A glutamate sits on the first strand of RusA, a crossover junction endodeoxyribonuclease from Oxalobacter, and all three binding loops of the starting nanobody met around it. The structures and binding effects described here were all computed, and none was measured in an experiment.

The target: MIELTLPYPISANRYWRTYLPRGCAAPVTTVSPEARAYQNRVRRAAREAGVLCPFPGRVAVSYVLYPKRPLDWVRRQRMNPARWDDSVQCMDLDNAQKVLFDAMEGIVYENDNLIRRIEGERAVPDGDARVLVTVEPIEDLVEPVADDSQDVDEASGNLPLDKRFLVNCRVMTPTGRMARVRRYLVGSSKKDHFERLICEYADGKRTNDWVTLQPQFLVKLD

The starting nanobody, numbered sequentially along its chain rather than by an antibody scheme: QVQLVESGGGMVQPGGSLRLSCAASGFTFLYHSMAWVRRAPGKGPEWVSTINMLGRSTYYADSVKGRFTISRDNAKNTLYLQMNSLKPEDTALYYCARYRKFFSPGDLGALDYWGQGTQVTVSS

A model of the two together, with the target as the first chain:
């Protein structure tokens, strides 16, 4: 799970610009300088959160858009306590979402076509304009195990965990940190079929720095 | 300075209910996912539950699923754990803890700040 506090998105009108290149019959749409600046702010926030490479798998994305609280908010609240924030200037959620998701592509996740669930919300203003984002890895579909005697498929994760990841092999975590596989965990109940790896970080940042992750969140380095 | 202060613990009979609270200060509570962790007598820490910063995604250890409910009130900077159908095995010191920005739910190593804990005792 990745949690980001990002700047309030710029409008879609300012994020993409369309122009007719000299000698061309058709217009071209490209990202603007303002869009590149916004992407750089997203990249900085992702790096500060420990995200060093885009997540390659399926994700769920949730966000909450906070418009700037107007200076006269107390007066507005007094006049309409139940719905005063309806009068606050705020981007439409679909426009904000389009910009936000484009700006995160290639930074937080590899491809927005692997987004399997989206939840968006406009918040009551509390001060600063911003967007809060949660990106959750989603588990792959669990296929029924049809044959205990079947030899392992080599590429897909049908292999037993101890064949896919040797003890002490190096792995890259979703934050871009290197770790070593120390132990295997098998699901603890009929409702928890997920295999897990206990990994120790190998980058020397802290002693006893461990993470437990499902195999699909790891990149094998060995 | 980050502070997490748990409350609402106590003694209760099996089948009873308790609601734990955790008051957060010294950081922007809204920007962090939170966890409950427990430590039974003579045992190491056990992850109980996680809630994301938005309050939309919740996760539970199998031992507490269907009995415990994690929630948060970001306006009050408070984390909650509603514990129903309590069992003697739920007897522990319960900690409120804060995640780093990138974590796997249930990873105790991703928790960077812990409270002092509140005692829950379930006995006849």
């Amino acid at each position: 799970m990745i949690e980001l506090t990002l700047p309030y998105p710029i409008s879609a009108n300012r994020y993409w610009r369309t122009y007719l290149p000299r000698g061309c019959a058709a217009p071209v749409t490209t990202v603007s300088p303002e869009a590149r600046a916004y992407q750089n702010r997203v990249r900085r926030a992702a790096r500060e959160a420990g995200v060093l490479c885009p997540f390659p798998g399926r994700v769920a994305v949730s966000y909450v858009l906070y418009p700037k609280r107007p200076l006269d908010w107390v007066r507005r609240q007094r006049m309409n306590p139940a719905r005063w924030d309806d009068s606050v200037q705020c981007m439409d959620l679909d426009n904000a979402q389009k910009v936000l998701f484009d700006a995160m592509e290639g930074i937080v996740y590899e491809n927005d076509n692997l987004i399997r669930r989206i939840e968006g919300e406009r918040a009551v203003p509390d001060g600063d304009a911003r967007v809060l984002v949660t990106v959750e890895p989603i588990e792959d579909l669990v296929e029924p195990v049809a044959d205990d005697s079947q030899d392992v498929d080599e590429a897909s994760g049908n292999l037993p965990l101890d064949k896919r990841f040797l003890v002490n092999c190096r792995v890259m975590t979703p934050t871009g940190r290197m770790a070593r596989v120390r132990r295997y965990l098998v699901g603890s109940s009929k409702k928890d079929h997920f295999e897990r790896l206990i990994c120790e970080y190998a980058d020397g940042k802290r002693t006893n720095d461990w993470v437990t992750l499902q195999p699909q969140f790891l990149v094998k380095l060995d | 300075q980050v502070q997490l202060v748990e409350s609402g613990g106590g003694m209760v009979q099996p089948g009873g209910s308790l609601r734990l609270s955790c008051a957060a200060s010294g950081f922007t509570f809204l920007y962090h996912s939170m966890a409950w962790v427990r430590r039974a007598p003579g045992k190491g820490p056990e992850w109980v539950s996680t809630i994301n910063m938005l309050g939309r995604s919740t996760y539970y250890a199998d031992s507490v699923k269907g009995r415990f409910t994690i929630s948060r009130d970001n306006a009050k900077n408070t984390l909650y754990l509603q514990m129903n159908s309590l069992k003697p095995e739920d007897t522990a010191l319960y900690y409120c803890a804060r995640y780093r920005k990138f974590f796997s739910p249930g990873d105790l190593g991703a928790l960077d700040y812990w409270g002092q804990g509140t005692q829950v005792t379930v006995s006849s």

That glutamate is the target's E3. Each design made one change to the reference, the best nanobody up to that point.

The first design carried F102V in CDR3, and predicted affinity rose. The phenylalanine had rested against the target's I2 and T175. Valine kept I2 and met the loop residues G50 and V51, while the nanobody shifted and gave up some CDR2 contacts with the target's S62 and E119. A compact side chain probably fitted more easily beside I2. This design became the reference.

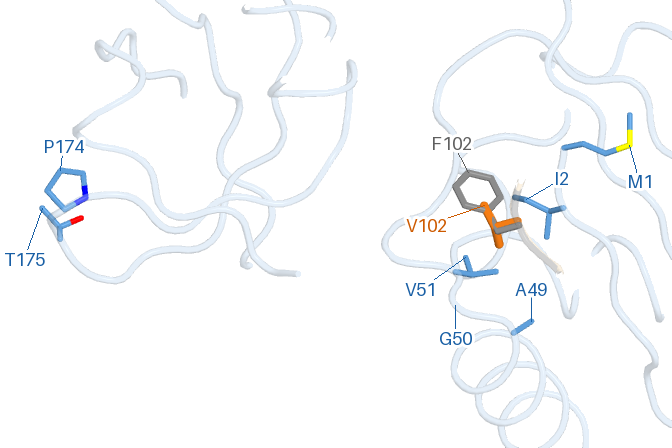
F102V near the target's I2, G50, V51 and T175, with the old side chain in gray, the new one in orange and target residues in blue. Here and below, any dashes link polar atoms that lie close in one sampled model; the text follows the consensus of the predictions, so the two can differ.

V102Y, at the same position, ranked worse. Tyrosine still touched the target's I2 and V51 but lost G50, and the nanobody moved again. Its R56 regained contact with the target's E119, apparently too little to offset a bulky ring at 102. Valine stayed.

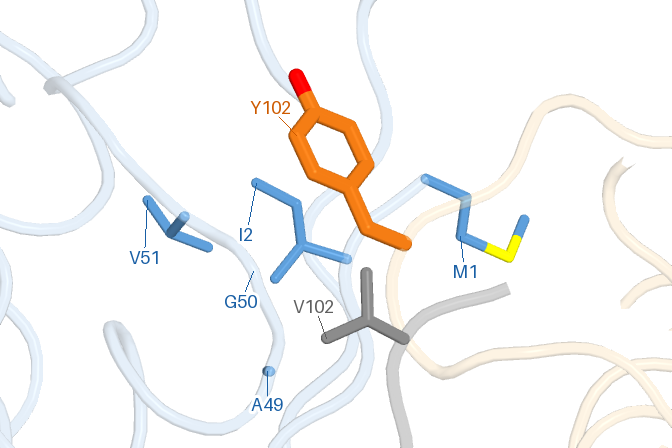
V102Y beside the target's I2, G50 and V51.

With L30F in CDR1, computed binding went down. Leucine had lain against the target's L132, whereas phenylalanine, in an altered pose, only grazed D126 and R130. The nanobody's R56 also stopped packing against the target's E121. Both side chains are hydrophobic, so shape may have been what mattered.

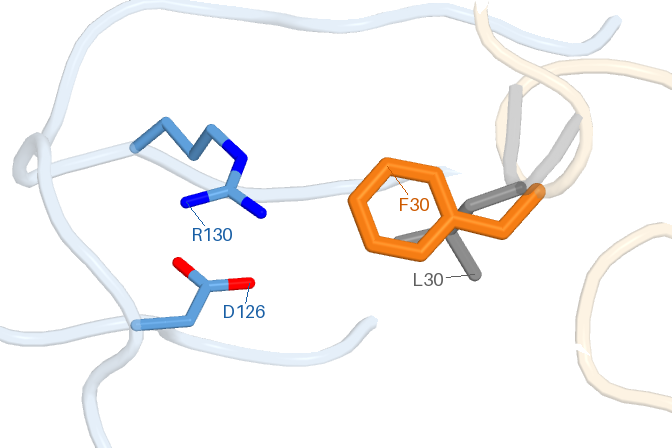
L30F near the target's D126 and R130, with the old nanobody overlaid on the new pose.

M53E in CDR2 scored far below the reference. Methionine had hydrogen-bonded through its backbone to the target's E3 and nestled against E3 and L132. The variant could not be placed reliably, so its contacts are unknown. A charge is plausibly costly to bury beside L132, and this one would also have faced the acidic E3.

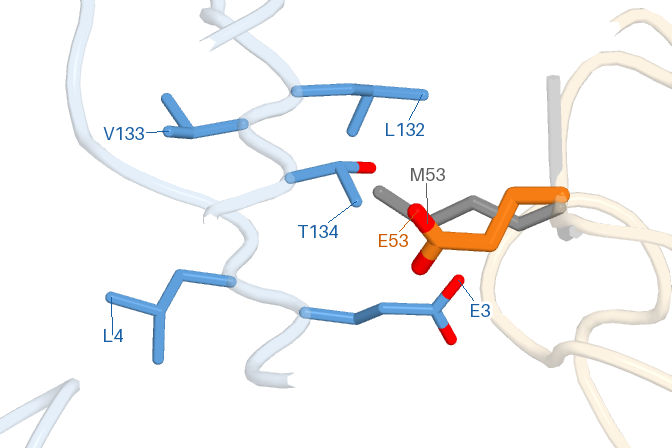
M53E overlaid on the earlier pose, with the target's E3, L132 and V133.

K101T in CDR3 was predicted to be severely damaging. Lysine had made a backbone-to-backbone hydrogen bond with the target's E3 and reached A49 on a helix. No trustworthy pose emerged with threonine, whose short, branched side chain may have missed A49 or disturbed the loop's pairing with the strand.

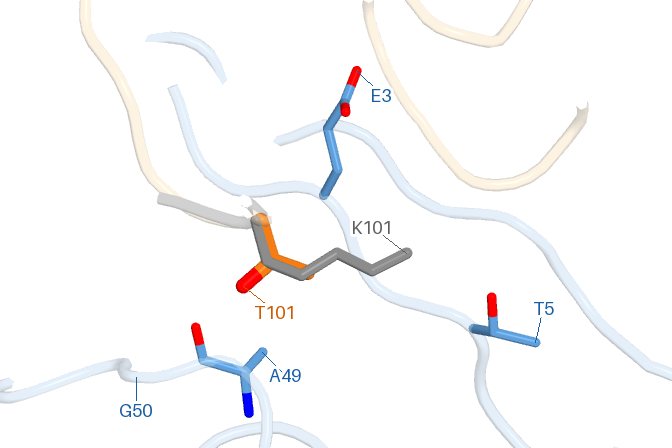
K101T overlaid on the earlier pose, with the target's E3 and A49.

Next came S33R in CDR1, and predicted affinity fell sharply. Serine had hydrogen-bonded to the target's E3 through both backbone and side chain. Arginine might seem a natural partner for a glutamate, but this design had no dependable binding geometry. There was probably no room for so long a side chain.

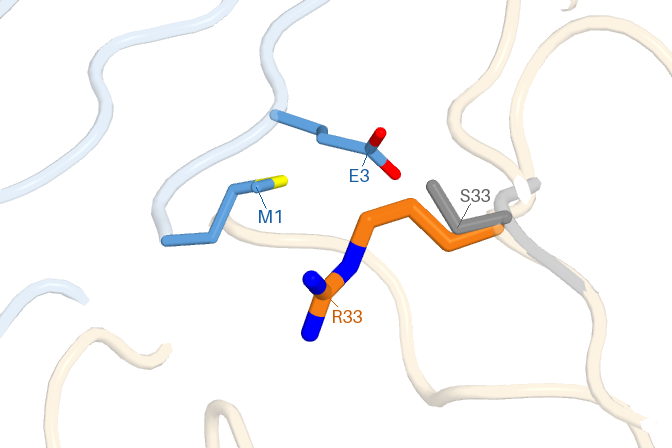
S33R overlaid on the earlier pose, with the target's M1 and E3.

N52T in CDR2 scored above the reference. Asparagine had only brushed the target's E3, while threonine settled against M1, perhaps helped by its methyl group. The nanobody shifted too. Its R56 traded packing against the target's E121 for E119 and gained hydrogen bonds to the backbones of Y63 and E119, so part of the benefit may have arisen there. The reference now carried F102V and N52T.

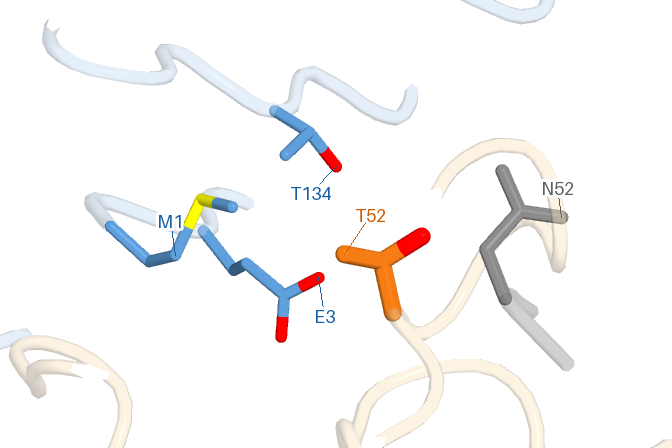
N52T among the target's M1, E3 and T134.

On that background, V102I ranked worse. Valine's contact in this reference was the target's I2. Isoleucine lost it and lay against A49, G50 and V51 as the pose adjusted. Even one extra carbon seems to have displaced the residue, and the new neighbours did not make up for it.

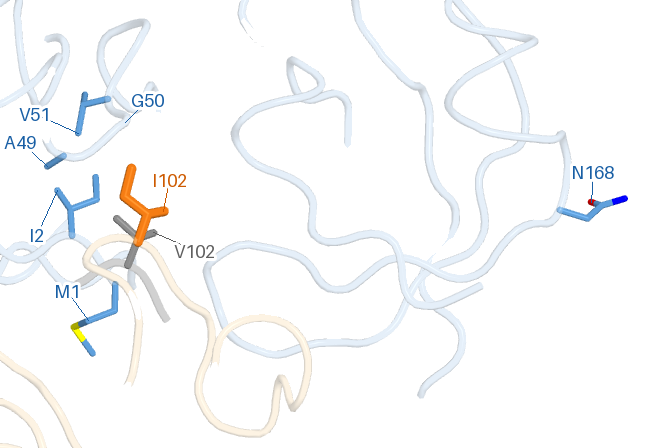
V102I with the target's I2, A49, G50 and V51.

L30E lowered predicted affinity. Leucine had been in contact with the target's Y66 and L132. Glutamate formed a salt bridge with R130 instead, but also came close to the negatively charged D126. Lost hydrophobic contact and nearby repulsion likely outweighed the new ion pair.

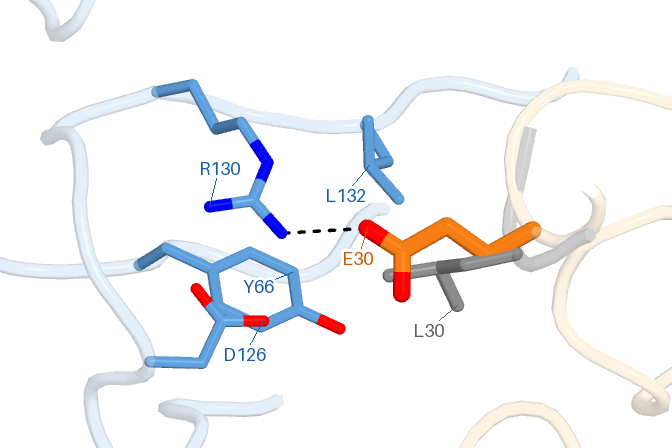
L30E among the target's Y66, D126, R130 and L132.

S33R was tried again, now alongside T52, and scored far below the reference. Serine's hydrogen bonds to the target's E3 again gave way to a complex too uncertain to interpret. The change in CDR2 had apparently opened no space for arginine.

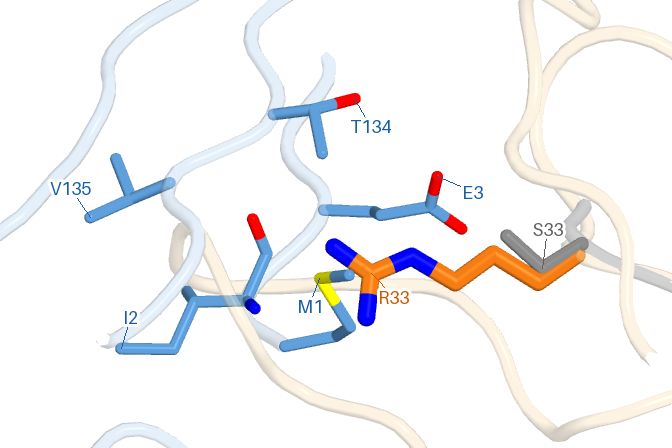
S33R overlaid on the earlier pose, with the target's M1, E3 and T134.

V102Y also returned on this background, and computed binding went down. Tyrosine touched the target's I2 just as valine had, so the contacts alone do not explain the result. The pose did move, possibly to accommodate the ring.

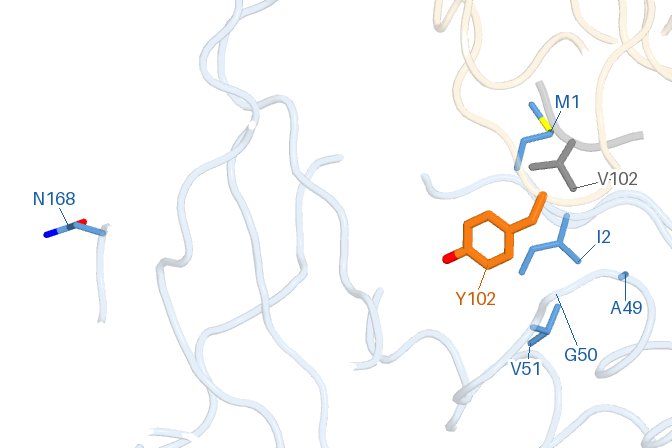
V102Y near the target's I2, V51 and N168.

With M53K, predicted affinity fell steeply. Methionine had fitted against the target's E3, L132 and V133, its backbone bonded to E3. Lysine is similar in length and could in principle pair with E3, yet it yielded no reliable pose. Since both charges fared badly here, the site probably favors an uncharged, hydrophobic side chain.

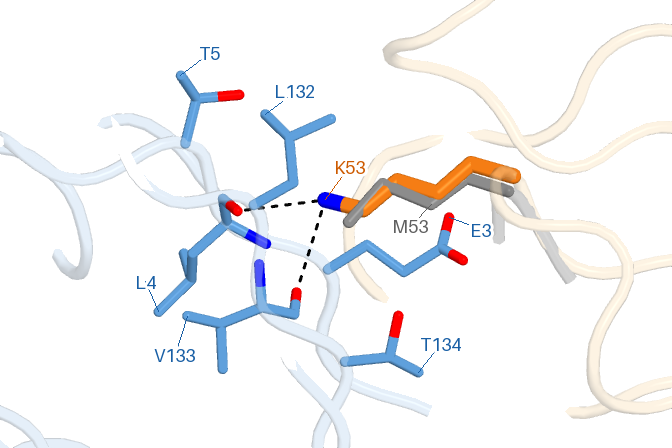
M53K with the target's E3, L132 and V133.

Y59L in CDR2 was predicted to be tolerated, ranking about level with the reference. Tyrosine had leaned on the target's M1 and hydrogen-bonded to E136, while leucine made only glancing contact with M1. Those interactions seem to have added little, perhaps because the nanobody's S57 also bonded to E136. The reference kept its tyrosine.

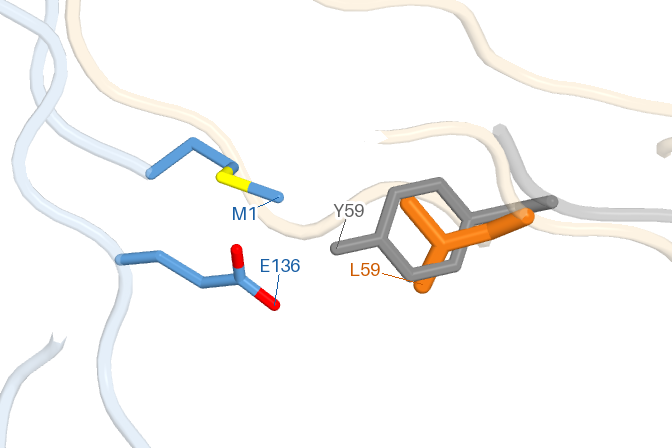
Y59L beside the target's M1 and E136.

S33G sent computed binding up. Glycine gave up serine's side-chain hydrogen bond to the target's E3 but preserved the backbone one, and no new contact explains the gain. Taken with the arginine results, this suggests that room for the backbone to approach E3 mattered more than a side-chain partner. S33G joined the reference.

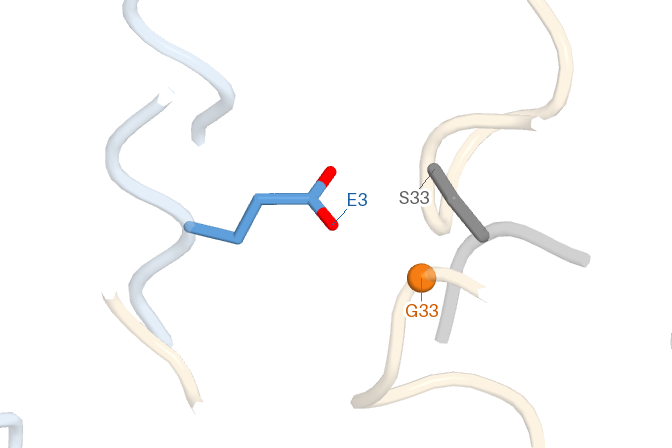
S33G next to the target's E3.

Y31L in CDR1 ranked far worse. Tyrosine had spanned the target's T5 and L132 and hydrogen-bonded to R130. Leucine retained only L132, and as the nanobody shifted, its R56 lost a hydrogen bond to the target's S62. The ring's reach and its polar tip may both have contributed, though this change cannot separate them.

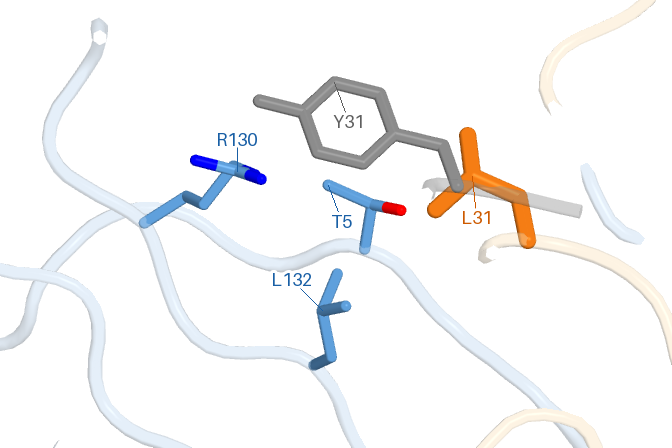
Y31L with the target's T5, R130 and L132.

The best design overall combined S33G, N52T and F102V. It ranked far better than the starting nanobody, and its interface was predicted with confidence.

Its sequence: QVQLVESGGGMVQPGGSLRLSCAASGFTFLYHGMAWVRRAPGKGPEWVSTITMLGRSTYYADSVKGRFTISRDNAKNTLYLQMNSLKPEDTALYYCARYRKVFSPGDLGALDYWGQGTQVTVSS

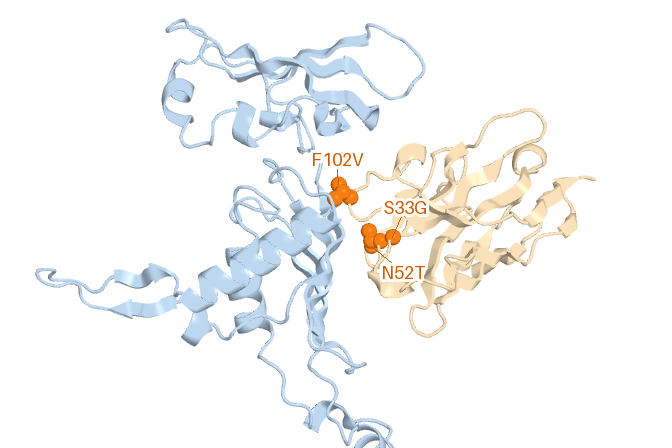
The final complex, with the target in pale blue, the nanobody in pale orange and the side chains that differ from the start as orange spheres.

Against this target, the predictions favor a binder that brings its own backbone up to the start of the RusA chain. The nanobody's G33, M53 and K101 hydrogen-bonded through their backbones to the target's E3, and F103 did the same with M1. Around those bonds, compact residues ranked best at three nanobody positions: glycine at 33, threonine at 52 against the target's M1 and T134, and valine at 102 against I2. At 101, the long lysine that reached the target's A49 was strongly preferred to threonine.

The predictions also favor hydrophobic cover over the target's L132, supplied by the nanobody's L30, Y31, M53 and L54, with Y31 bonding to the target's R130 as well. The nanobody's R56 added salt bridges to the target's E119 and E121, although it was never varied, and neither were L54 and F103. Position 59 accepted either tyrosine or leucine.

The changes to avoid in the binder, by these predictions, are a charge of either sign at 53, arginine at 33, threonine at 101 and leucine at 31. Side chains larger than valine at 102, and phenylalanine or glutamate at 30, carried smaller penalties. None of the charges introduced near an opposite charge on the target raised predicted affinity, which suggests that fit comes first on this surface.